# Reviewing a nanobody against a CASTOR ACT domain-containing protein

This site on a CASTOR ACT domain-containing protein posed a mixed chemical problem. Hydrophobic side chains lay beside acidic ones across strands and loops, so a binder had to cover nonpolar surface without leaving polar groups buried and unpaired. All structures and outcomes here were computed predictions, and real binding may differ.

Target sequence: MARMTLAVHSQLYSIHSFSPDASIAAEIFQQDMFFVGKTKDELSVVVPAELNLDSLEEESNWRCIEVIGPLGFSMTGILASVSGALADADISIFAISTFDTDYILVKRDKLSKAIIALKKKNYQITEY

Starting nanobody sequence: EVQLVESGGGLVQAGGSLRLSCVASGISIDNSMMAWYRQPPGNERDWVATIRGYRTIYADSVKGRFTVSRDNAKNTLYLQMNSLEPEDTATYYCWDNHQNIWGQGTLVTVSS

Computed backbone of the complex, before any changes:
């Protein structure tokens, strides 16, 4: 059975809050990675820290841990396991799931502690 | 039925090169998240490289030596292995994320 591998992104990310009626700026779509969550009540956007957005609120200084695998729709508990390991280490997260994989954001100043906690749980850690 | 079939393994001297193929059937690999893993004798299966759309990422131990690519027309994933070392000896497996399926593996032996 293959060990679960996680990859740490080198970039910093910011999480922005907008009015649910706000237009999504075109430059967001030019980024190599961004996430948009929209509901009737909110518009939430995750982008690289270099991109300046005129948002209502911003949470800065996030690093991203990406699940490389193995994973898939038929597998269960992957996000729960990763988030559980981080919770045991008292590390807050912002988690995003996509069609292919999961992304777990942690504050920059917690990244070293997060990596230690994940390695203790037998995750393989690599860098982008 | 969905299948992945690896080929191209064999015996090679240290410093040599091999290209592995993974032919997919029953699914399209176009834009799919796929990976190569390897299992050294007596060890667990380790991640080697992943391809996602146009992006690739490699394990530190193979960066600069191995290259993943795909040919959508042939529905085939490739692993080009250069500057092979005895530590690269392993059974190499192709993996598809969406179906969570593995090939049967192809053996690579690197002699000193």
């Amino acid at each position: 059975m293959a060990r679960m591998t996680l990859a740490v992104h080198s970039q910093l990310y910011s999480i922005h809050s907008f009015s649910p009626d706000a237009s999504i700026a075109a430059e967001i779509f030019q980024q190599d990675m961004f996430f948009v969550g929209k509901t009737k009540d909110e518009l939430s956007v995750v982008v690289p820290a270099e991109l300046n957005l005129d948002s209502l609120e911003e949470e800065s200084n996030w690093r991203c841990i990406e699940v490389i695998g193995p994973l898939g729709f038929s597998m269960t508990g992957i996000l729960a396991s990763v988030s559980g390991a981080l919770a045991d280490a008292d590390i807050s997260i912002f988690a995003i799931s996509t069609f292919d994989t999961d992304y777990i954001l942690v504050k920059r100043d917690k990244l070293s502690k997060a990596i230690i906690a994940l390695k203790k749980k037998n995750y393989q850690i690599t860098e982008y | 039925e969905v299948q992945l079939v690896e080929s191209g393994g064999g015996l090679v001297q240290a410093g040599g090169s091999l290209r592995l193929s993974c032919v997919a059937s029953g699914i399209s690999i176009d834009n799919s998240m796929m990976a190569w893993y390897r299992q050294p004798p007596g060890n667990e299966r380790d991640w080697v490289a992943t391809i996602r759309g146009y992006r690739t990422i490699y394990a530190d131990s193979v960066k600069g030596r191995f290259t993943v690519s795909r040919d959508n027309a042939k529905n085939t994933l490739y692993l080009q292995m250069n500057s092979l070392e005895p530590e690269d000896t392993a059974t190499y497996y192709c993996w598809d994320n969406h179906q969570n399926i593995w090939g049967q593996g192809t053996l690579v032996t690197v002699s000193s």

Numbering is sequential along each chain, with no antibody scheme applied. Each variant was built on and compared with the reference, the best design up to that point. Every substitution was in the binder.

## Arginine 52 to tyrosine, isoleucine 57 to arginine, asparagine 100 to tyrosine

In CDR2, Arg52 formed a salt bridge with target Glu66 and a hydrogen bond with target Tyr103, while Ile57 rested on target Thr126 and Tyr128. Asn100 in CDR3 grazed target Leu71, Ser74 and Met75. Once all three substitutions were introduced, the nanobody became a much weaker predicted binder. It could not be placed reliably on the target, so no contacts explained the loss.

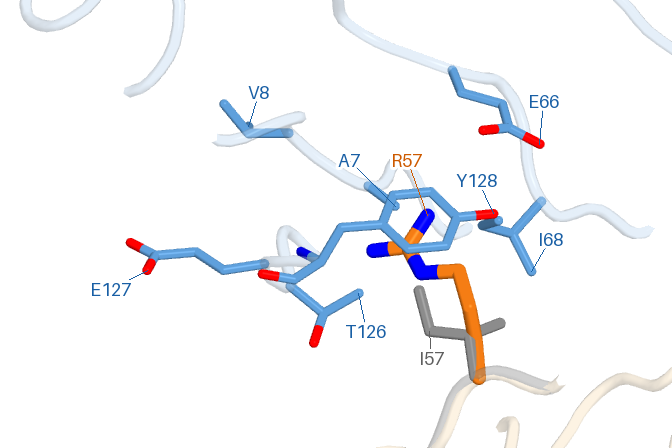
Isoleucine 57 to arginine, overlaid on the earlier pose near target Thr126 and Tyr128, with the old side chain gray, the new one orange and the target blue. In every panel, a dashed line is a polar contact in that particular model; the text goes by what most predictions agree on, which may be fewer bonds.

## Tryptophan 95 to tyrosine

Trp95 in CDR3 lay against target Pro70 and Leu71. The model suggested that tyrosine left affinity higher than before, and this variant became the reference. Tyr95 kept the contact with Pro70, while binder Asn97 traded a hydrogen bond to the backbone of target Asp100 for packing against target Leu71. The smaller ring may have let CDR3 settle differently.

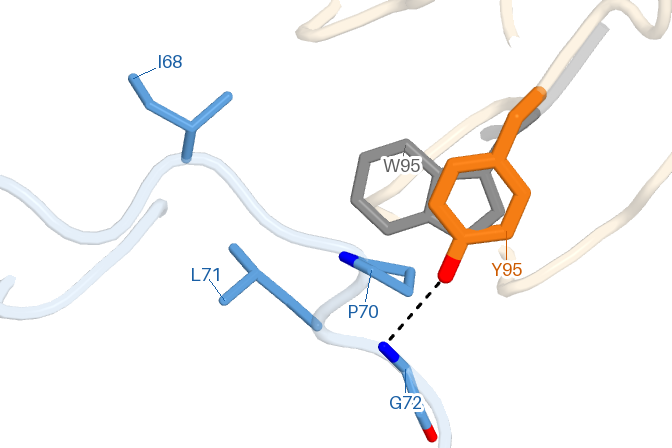
Tryptophan 95 to tyrosine, beside target Pro70 and Leu71.

## Arginine 52 to histidine, histidine 98 to arginine, glutamine 99 to glutamate

Arg52 now paired with target Glu66 and Asp100 and hydrogen-bonded to target Tyr103. In CDR3, His98 touched target Phe99 and hydrogen-bonded to Asp100, while Gln99 had no stable partner. Together, the substitutions were predicted to favor binding, and all were carried forward.

His52 packed against and hydrogen-bonded to target Asp100. Arg98 formed a salt bridge with the same aspartate and still touched Phe99. Binder Glu99 stayed free, and binder Thr50 gained contact with target Ile68. Better pairing around Asp100 plausibly helped, though no substitution was isolated.

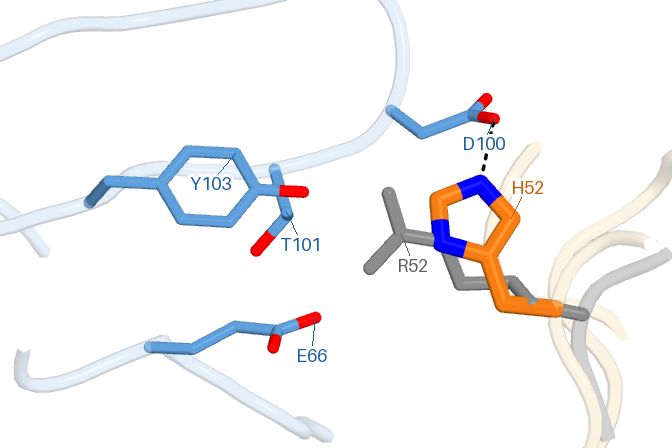
Arginine 52 to histidine, with target Glu66, Asp100 and Tyr103.

## Tyrosine 54 to phenylalanine

Tyr54 in CDR2 made no lasting contact with the target. With phenylalanine there, the complex was expected to form about as readily, and the reference stood. Phe54 also found no partner, suggesting that the hydroxyl contributed little.

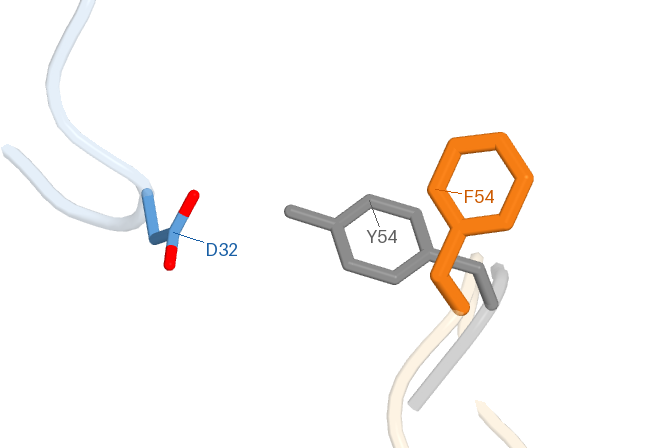
Tyrosine 54 to phenylalanine, with target Asp32.

## Tyrosine 54 to asparagine

The same unengaged tyrosine was exchanged for a small amide. Per the model, this probably did not alter affinity, and it was not kept. Asn54 made no stable contact either, so the ring also seemed dispensable.

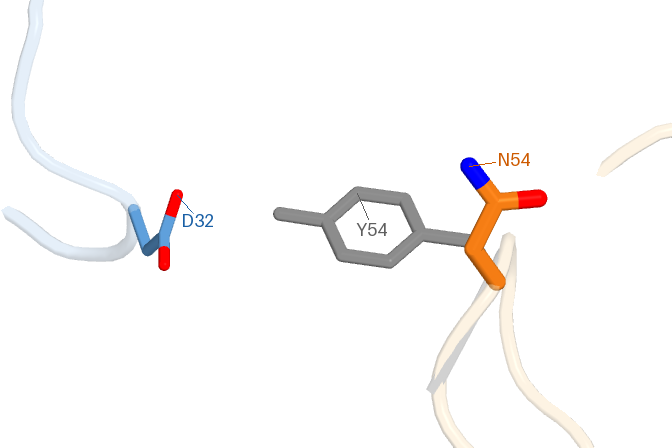
Tyrosine 54 to asparagine, with target Asp32.

## Asparagine 31 to arginine, serine 32 to arginine, tyrosine 58 to glutamine

In CDR1, Asn31 brushed target Asp100 and Ser32 had no regular partner. Tyr58 in CDR2 just reached target Thr126. The triple variant's predicted affinity appeared higher, and it became the reference.

The new side chains were just as peripheral, and binder Asn97 lost a hydrogen bond to the backbone of target Leu71, so the contacts did not explain the gain. Added positive charge near an acidic patch was one possibility.

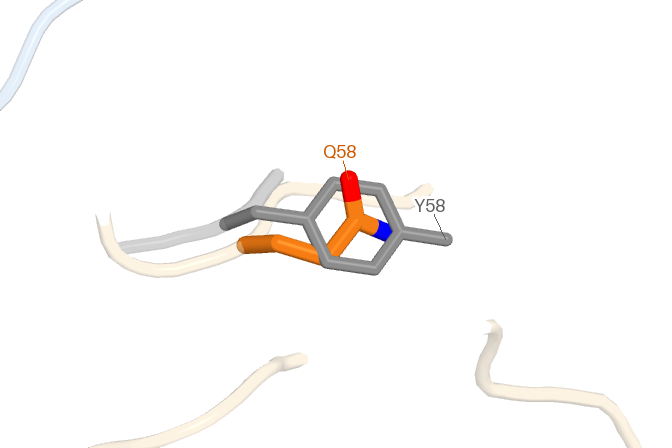
Tyrosine 58 to glutamine, with no target residue close enough to be drawn.

## Arginine 98 to proline

Arg98 leaned on target Phe99 and formed a salt bridge with target Asp100. Once proline was introduced, predicted binding weakened, so arginine stayed. Pro98 held neither contact, and binder Met33 lost its contact with target Thr101. Removing the charge and reach of arginine was the likely cost.

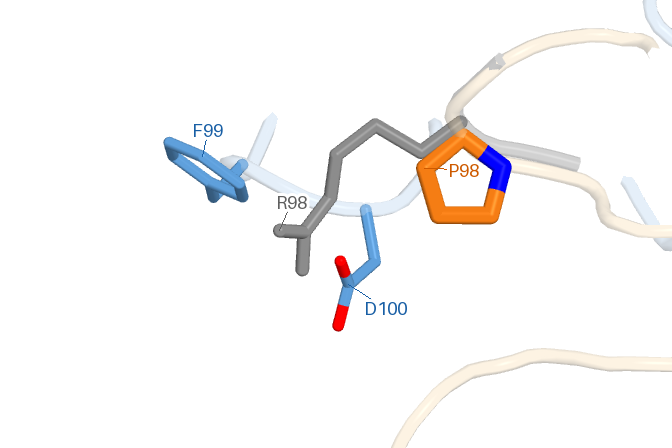
Arginine 98 to proline, beside target Phe99 and Asp100.

## Methionine 33 to arginine, arginine 98 to histidine, asparagine 100 to glutamine

Met33 in CDR1 touched target Ile68 and Thr101, and Arg98 engaged target Phe99 and Asp100. Binder Asn100 by now sat against target Gly72, hydrogen-bonded to its backbone. The model suggested that these substitutions left affinity far lower, and none was kept.

Arg33 gained a salt bridge to target Glu66 and a hydrogen bond to the backbone of target Val67, but no longer covered Ile68. His98 lacked the salt bridge, Gln100 lacked the Gly72 bond, and binder Asn97 exchanged its backbone partner from target Ile68 to Asp100. The new polar contacts apparently could not repay these losses.

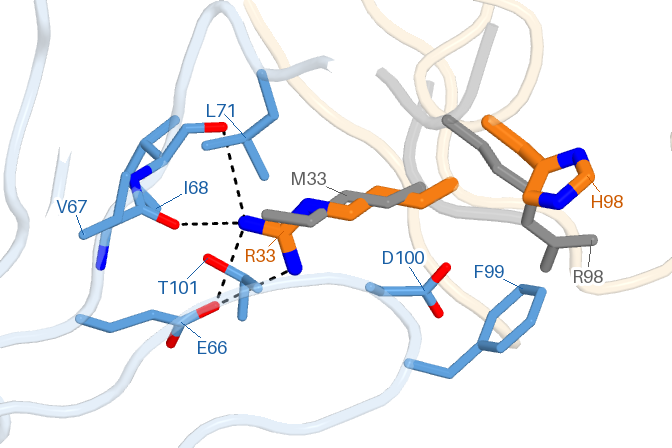
Methionine 33 to arginine and arginine 98 to histidine, with target Glu66, Ile68, Phe99 and Asp100.

## Arginine 55 to serine

Arg55 in CDR2 lay against target Tyr128. Serine had a roughly neutral influence on computed binding, and the reference was unchanged. Ser55 made no persistent contact, which suggested that this packing was worth little.

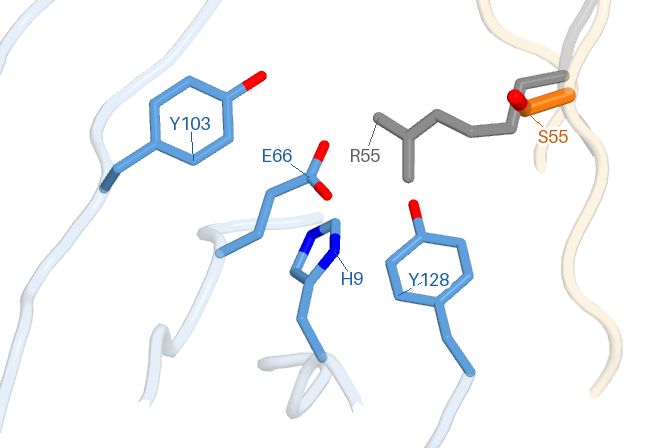
Arginine 55 to serine, with target Glu66 and Tyr128.

## Asparagine 97 to methionine

Asn97 in CDR3 hydrogen-bonded to the backbone of target Ile68 and touched target Leu71. With methionine there, the complex was expected to form less readily, and the variant was dropped. Met97 contacted target Ile68, Gly69 and Leu71 without the hydrogen bond, and binder Asn100 lost its packing against target Gly72. A larger side chain seemed to gain contact at a neighbor's expense.

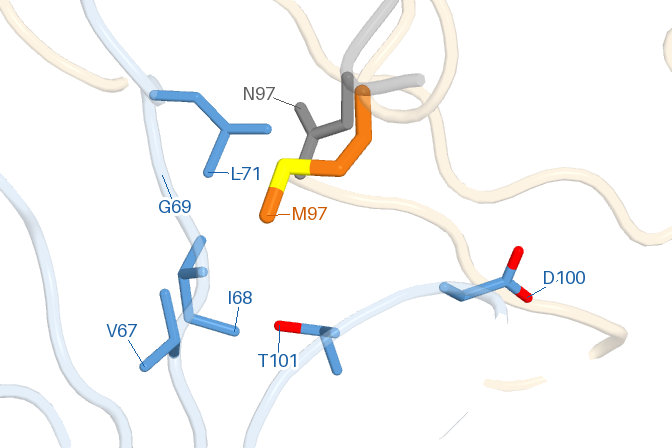
Asparagine 97 to methionine, with target Ile68, Gly69 and Leu71.

## Asparagine 97 to tyrosine

The same asparagine, with its contacts to target Ile68 and Leu71, was replaced by an aromatic residue. Per the model, this probably lowered affinity, and Asn97 stayed. Tyr97 kept a backbone hydrogen bond and packed against both residues. However, binder Met33 and Thr50 lost contact with Ile68, and Met33 also left target Thr101. The bond alone was evidently insufficient, and small size probably mattered too.

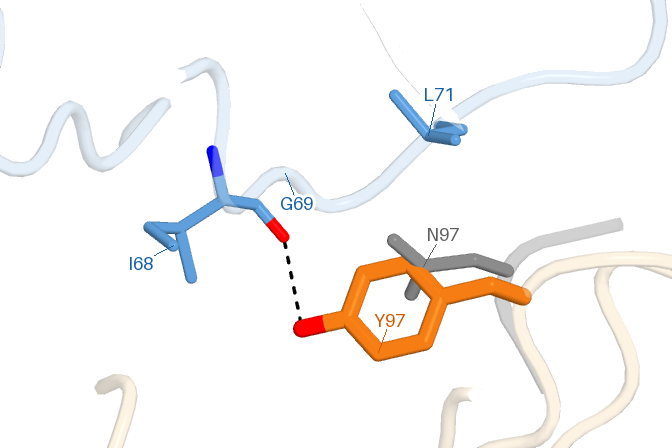
Asparagine 97 to tyrosine, with target Ile68, Gly69 and Leu71.

## Arginine 55 to glutamate, tyrosine 95 to arginine, asparagine 100 to tryptophan

Arg55 touched target Tyr128, and Asn100 bonded to target Gly72. Tyr95 rested on target Pro70 and by this stage also hydrogen-bonded to the backbone of target Leu71. The variant's modelled affinity appeared far below that of the reference, which was retained.

Glu55 only skimmed Tyr128. Arg95 kept the backbone bond but lost Pro70, while Trp100 exchanged its hydrogen bond for packing against target Met1, Pro70 and Met75. Losing both the tyrosine ring and the Gly72 bond may have contributed.

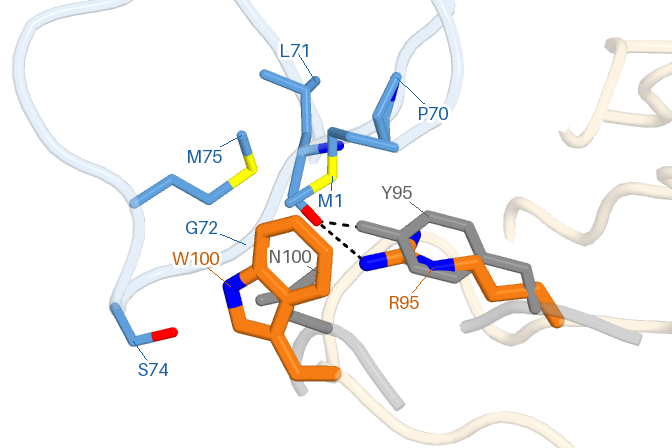
Asparagine 100 to tryptophan and tyrosine 95 to arginine, with target Met1, Pro70, Leu71 and Met75.

## Asparagine 100 to arginine

Binder Asn100, hydrogen-bonded to the backbone of target Gly72, was changed alone. Once arginine was introduced, the nanobody became a weaker predicted binder, and the reference stood. Arg100 touched target Leu71 and Gly72 but made no hydrogen bond, suggesting that the short amide better matched this backbone.

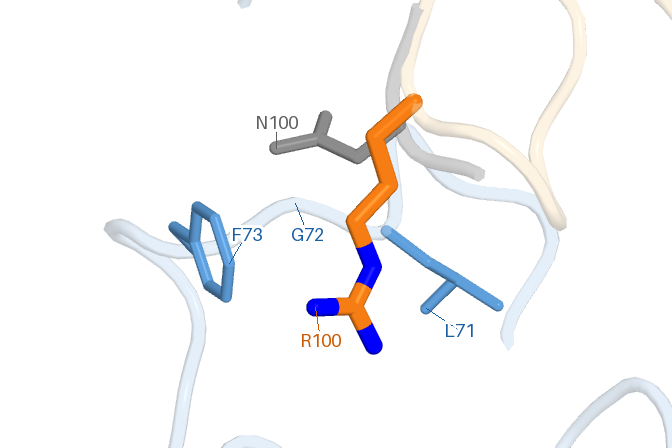
Asparagine 100 to arginine, beside target Leu71, Gly72 and Phe73.

## Tyrosine 95 to tryptophan

Tyr95, which engaged target Pro70 and the backbone of target Leu71, was returned to the starting residue. The model suggested that this left affinity lower, so tyrosine stayed. Trp95 touched both residues without the hydrogen bond. Binder Asn97 switched from the backbone of target Ile68 to that of Asp100, and binder Met33 lost target Thr101. This supported the idea that the bulkier ring displaced its neighbors.

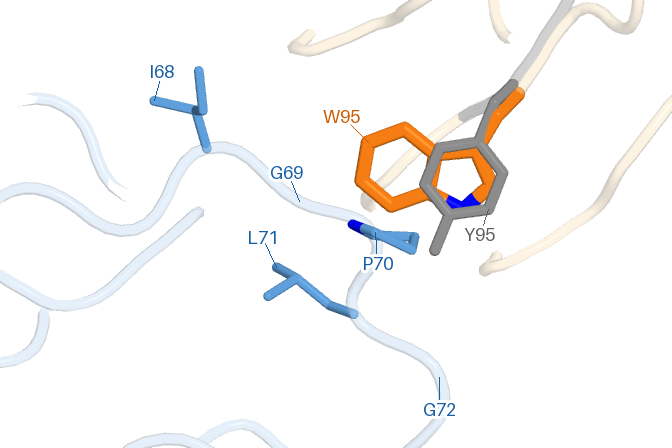
Tyrosine 95 to tryptophan, with target Ile68, Pro70 and Leu71.

## Arginine 55 to histidine, tyrosine 95 to phenylalanine, asparagine 100 to lysine

Arg55 contacted target Tyr128, while Tyr95 and Asn100 bonded to the target backbone at Leu71 and Gly72. The combined substitutions were predicted to disfavor binding and were discarded. His55 had no stable partner, Phe95 still covered target Pro70, and Lys100 touched Leu71 and Gly72. Both backbone bonds were gone, a plausible cause, although their separate effects could not be resolved.

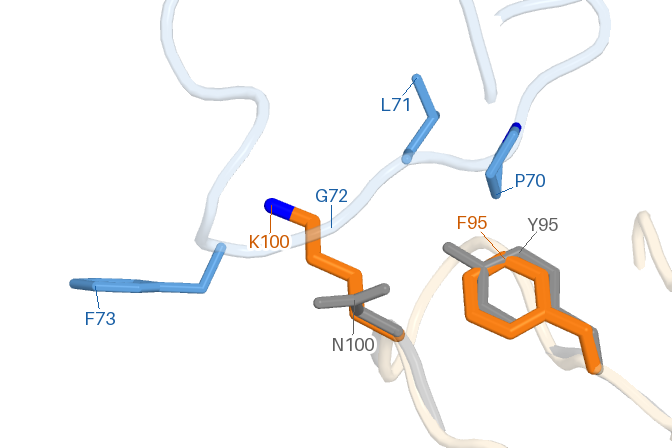
Asparagine 100 to lysine and tyrosine 95 to phenylalanine, with target Pro70, Leu71 and Gly72.

## Histidine 52 to arginine, glutamine 58 to arginine, arginine 98 to tyrosine

His52 and Arg98 both held target Asp100, Arg98 also touched target Phe99, and Gln58 grazed target Thr126. After these substitutions, the complex was expected to form much less readily, and the reference remained.

Arg52 formed salt bridges with target Glu66 and Asp100, and Arg58 stayed marginal. Tyr98 kept Phe99 but offered Asp100 a hydrogen bond in place of a salt bridge. Binder Glu44 and Asp46 paired with target Arg3, while binder Met33 and Thr50 came off target Ile68. The lost packing may have outweighed the added charge pairs.

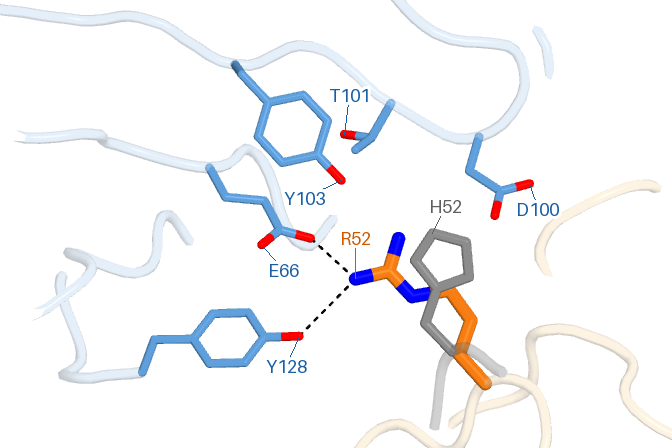
Histidine 52 to arginine, with target Glu66, Asp100 and Tyr103.

## Arginine 55 to methionine, asparagine 97 to leucine, asparagine 100 to histidine

Arg55 lay on target Tyr128, and the two asparagines bonded to the target backbone at Ile68 and Gly72. Per the model, replacing all three probably lowered affinity sharply, and the variant was set aside. Met55 kept Tyr128, Leu97 touched target Leu71, and His100 touched Leu71 and Gly72. Both backbone bonds disappeared, and packing seemed a poor replacement.

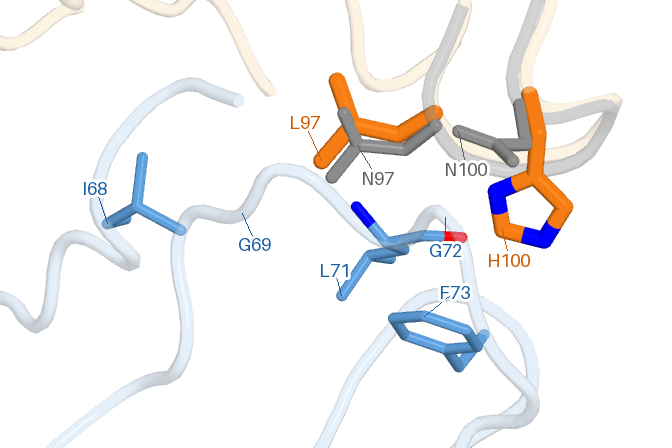
Asparagine 100 to histidine and asparagine 97 to leucine, with target Ile68, Leu71 and Gly72.

## Serine 28 to aspartate, isoleucine 57 to valine, tyrosine 95 to tryptophan

Ser28 in CDR1 had no consistent partner, Ile57 spanned target Thr126 and Tyr128, and Tyr95 engaged target Pro70 and Leu71. This variant's predicted affinity appeared far lower than the reference's, and it was not kept.

Asp28 stayed free, Val57 reached only Tyr128, and Trp95 retained only Pro70. Binder Asn97 again turned to the backbone of target Asp100, leaving target Ile68 and Leu71. The drop exceeded that for tryptophan alone, so the shorter valine or the added negative charge probably contributed.

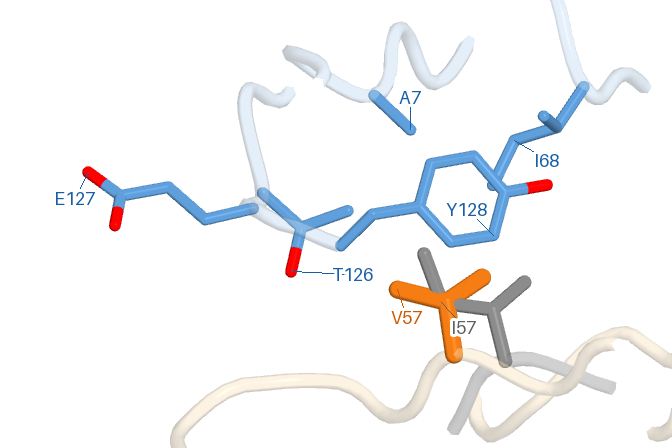
Isoleucine 57 to valine, with target Thr126 and Tyr128.

## The resulting design and what the predictions favored

The best design overall was the reference completed by asparagine 31 to arginine, serine 32 to arginine and tyrosine 58 to glutamine. It also carried tryptophan 95 to tyrosine, arginine 52 to histidine, histidine 98 to arginine and glutamine 99 to glutamate. Its predicted binding was far better than that of the starting nanobody, and its interface was modelled with confidence.

Final nanobody sequence: EVQLVESGGGLVQAGGSLRLSCVASGISIDRRMMAWYRQPPGNERDWVATIHGYRTIQADSVKGRFTVSRDNAKNTLYLQMNSLEPEDTATYYCYDNRENIWGQGTLVTVSS

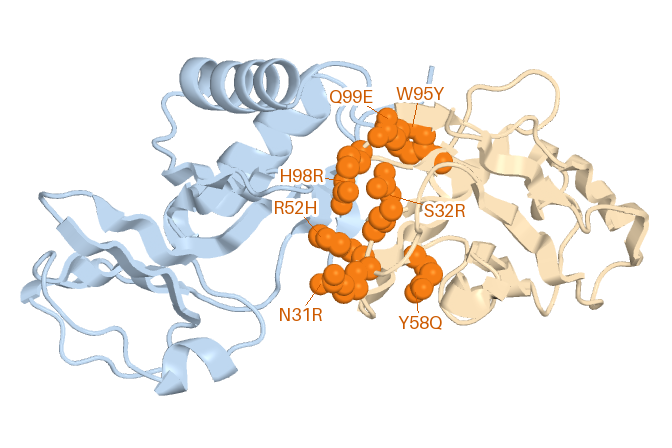
The final complex, with the target pale blue, the binder pale orange and side chains that differ from the start as orange spheres.

The predictions favored a CDR3 that hydrogen-bonded to the target backbone from Ile68 to Gly72. That meant compact asparagines at binder positions 97 and 100, and a tyrosine at 95 that also covered target Pro70. Around target Phe99 and Asp100, they favored histidine at binder position 52 together with a long, positively charged arginine at 98.

Nonpolar contact supported these bonds. Binder Met33, Trp47 and Thr50 covered target Ile68, binder Tyr37 and Trp102 met target Pro70, and binder Ile57 lay across target Thr126 and Tyr128, although none was tested alone. Binder positions 54 and 55 tolerated the single substitutions tried, while Arg31, Arg32 and Gln58 were supported only as a group.

The predictions argued against tryptophan at binder position 95, larger side chains at 97 or 100, and proline at 98. They also disfavored combinations that added salt bridges while giving up packing on target Ile68.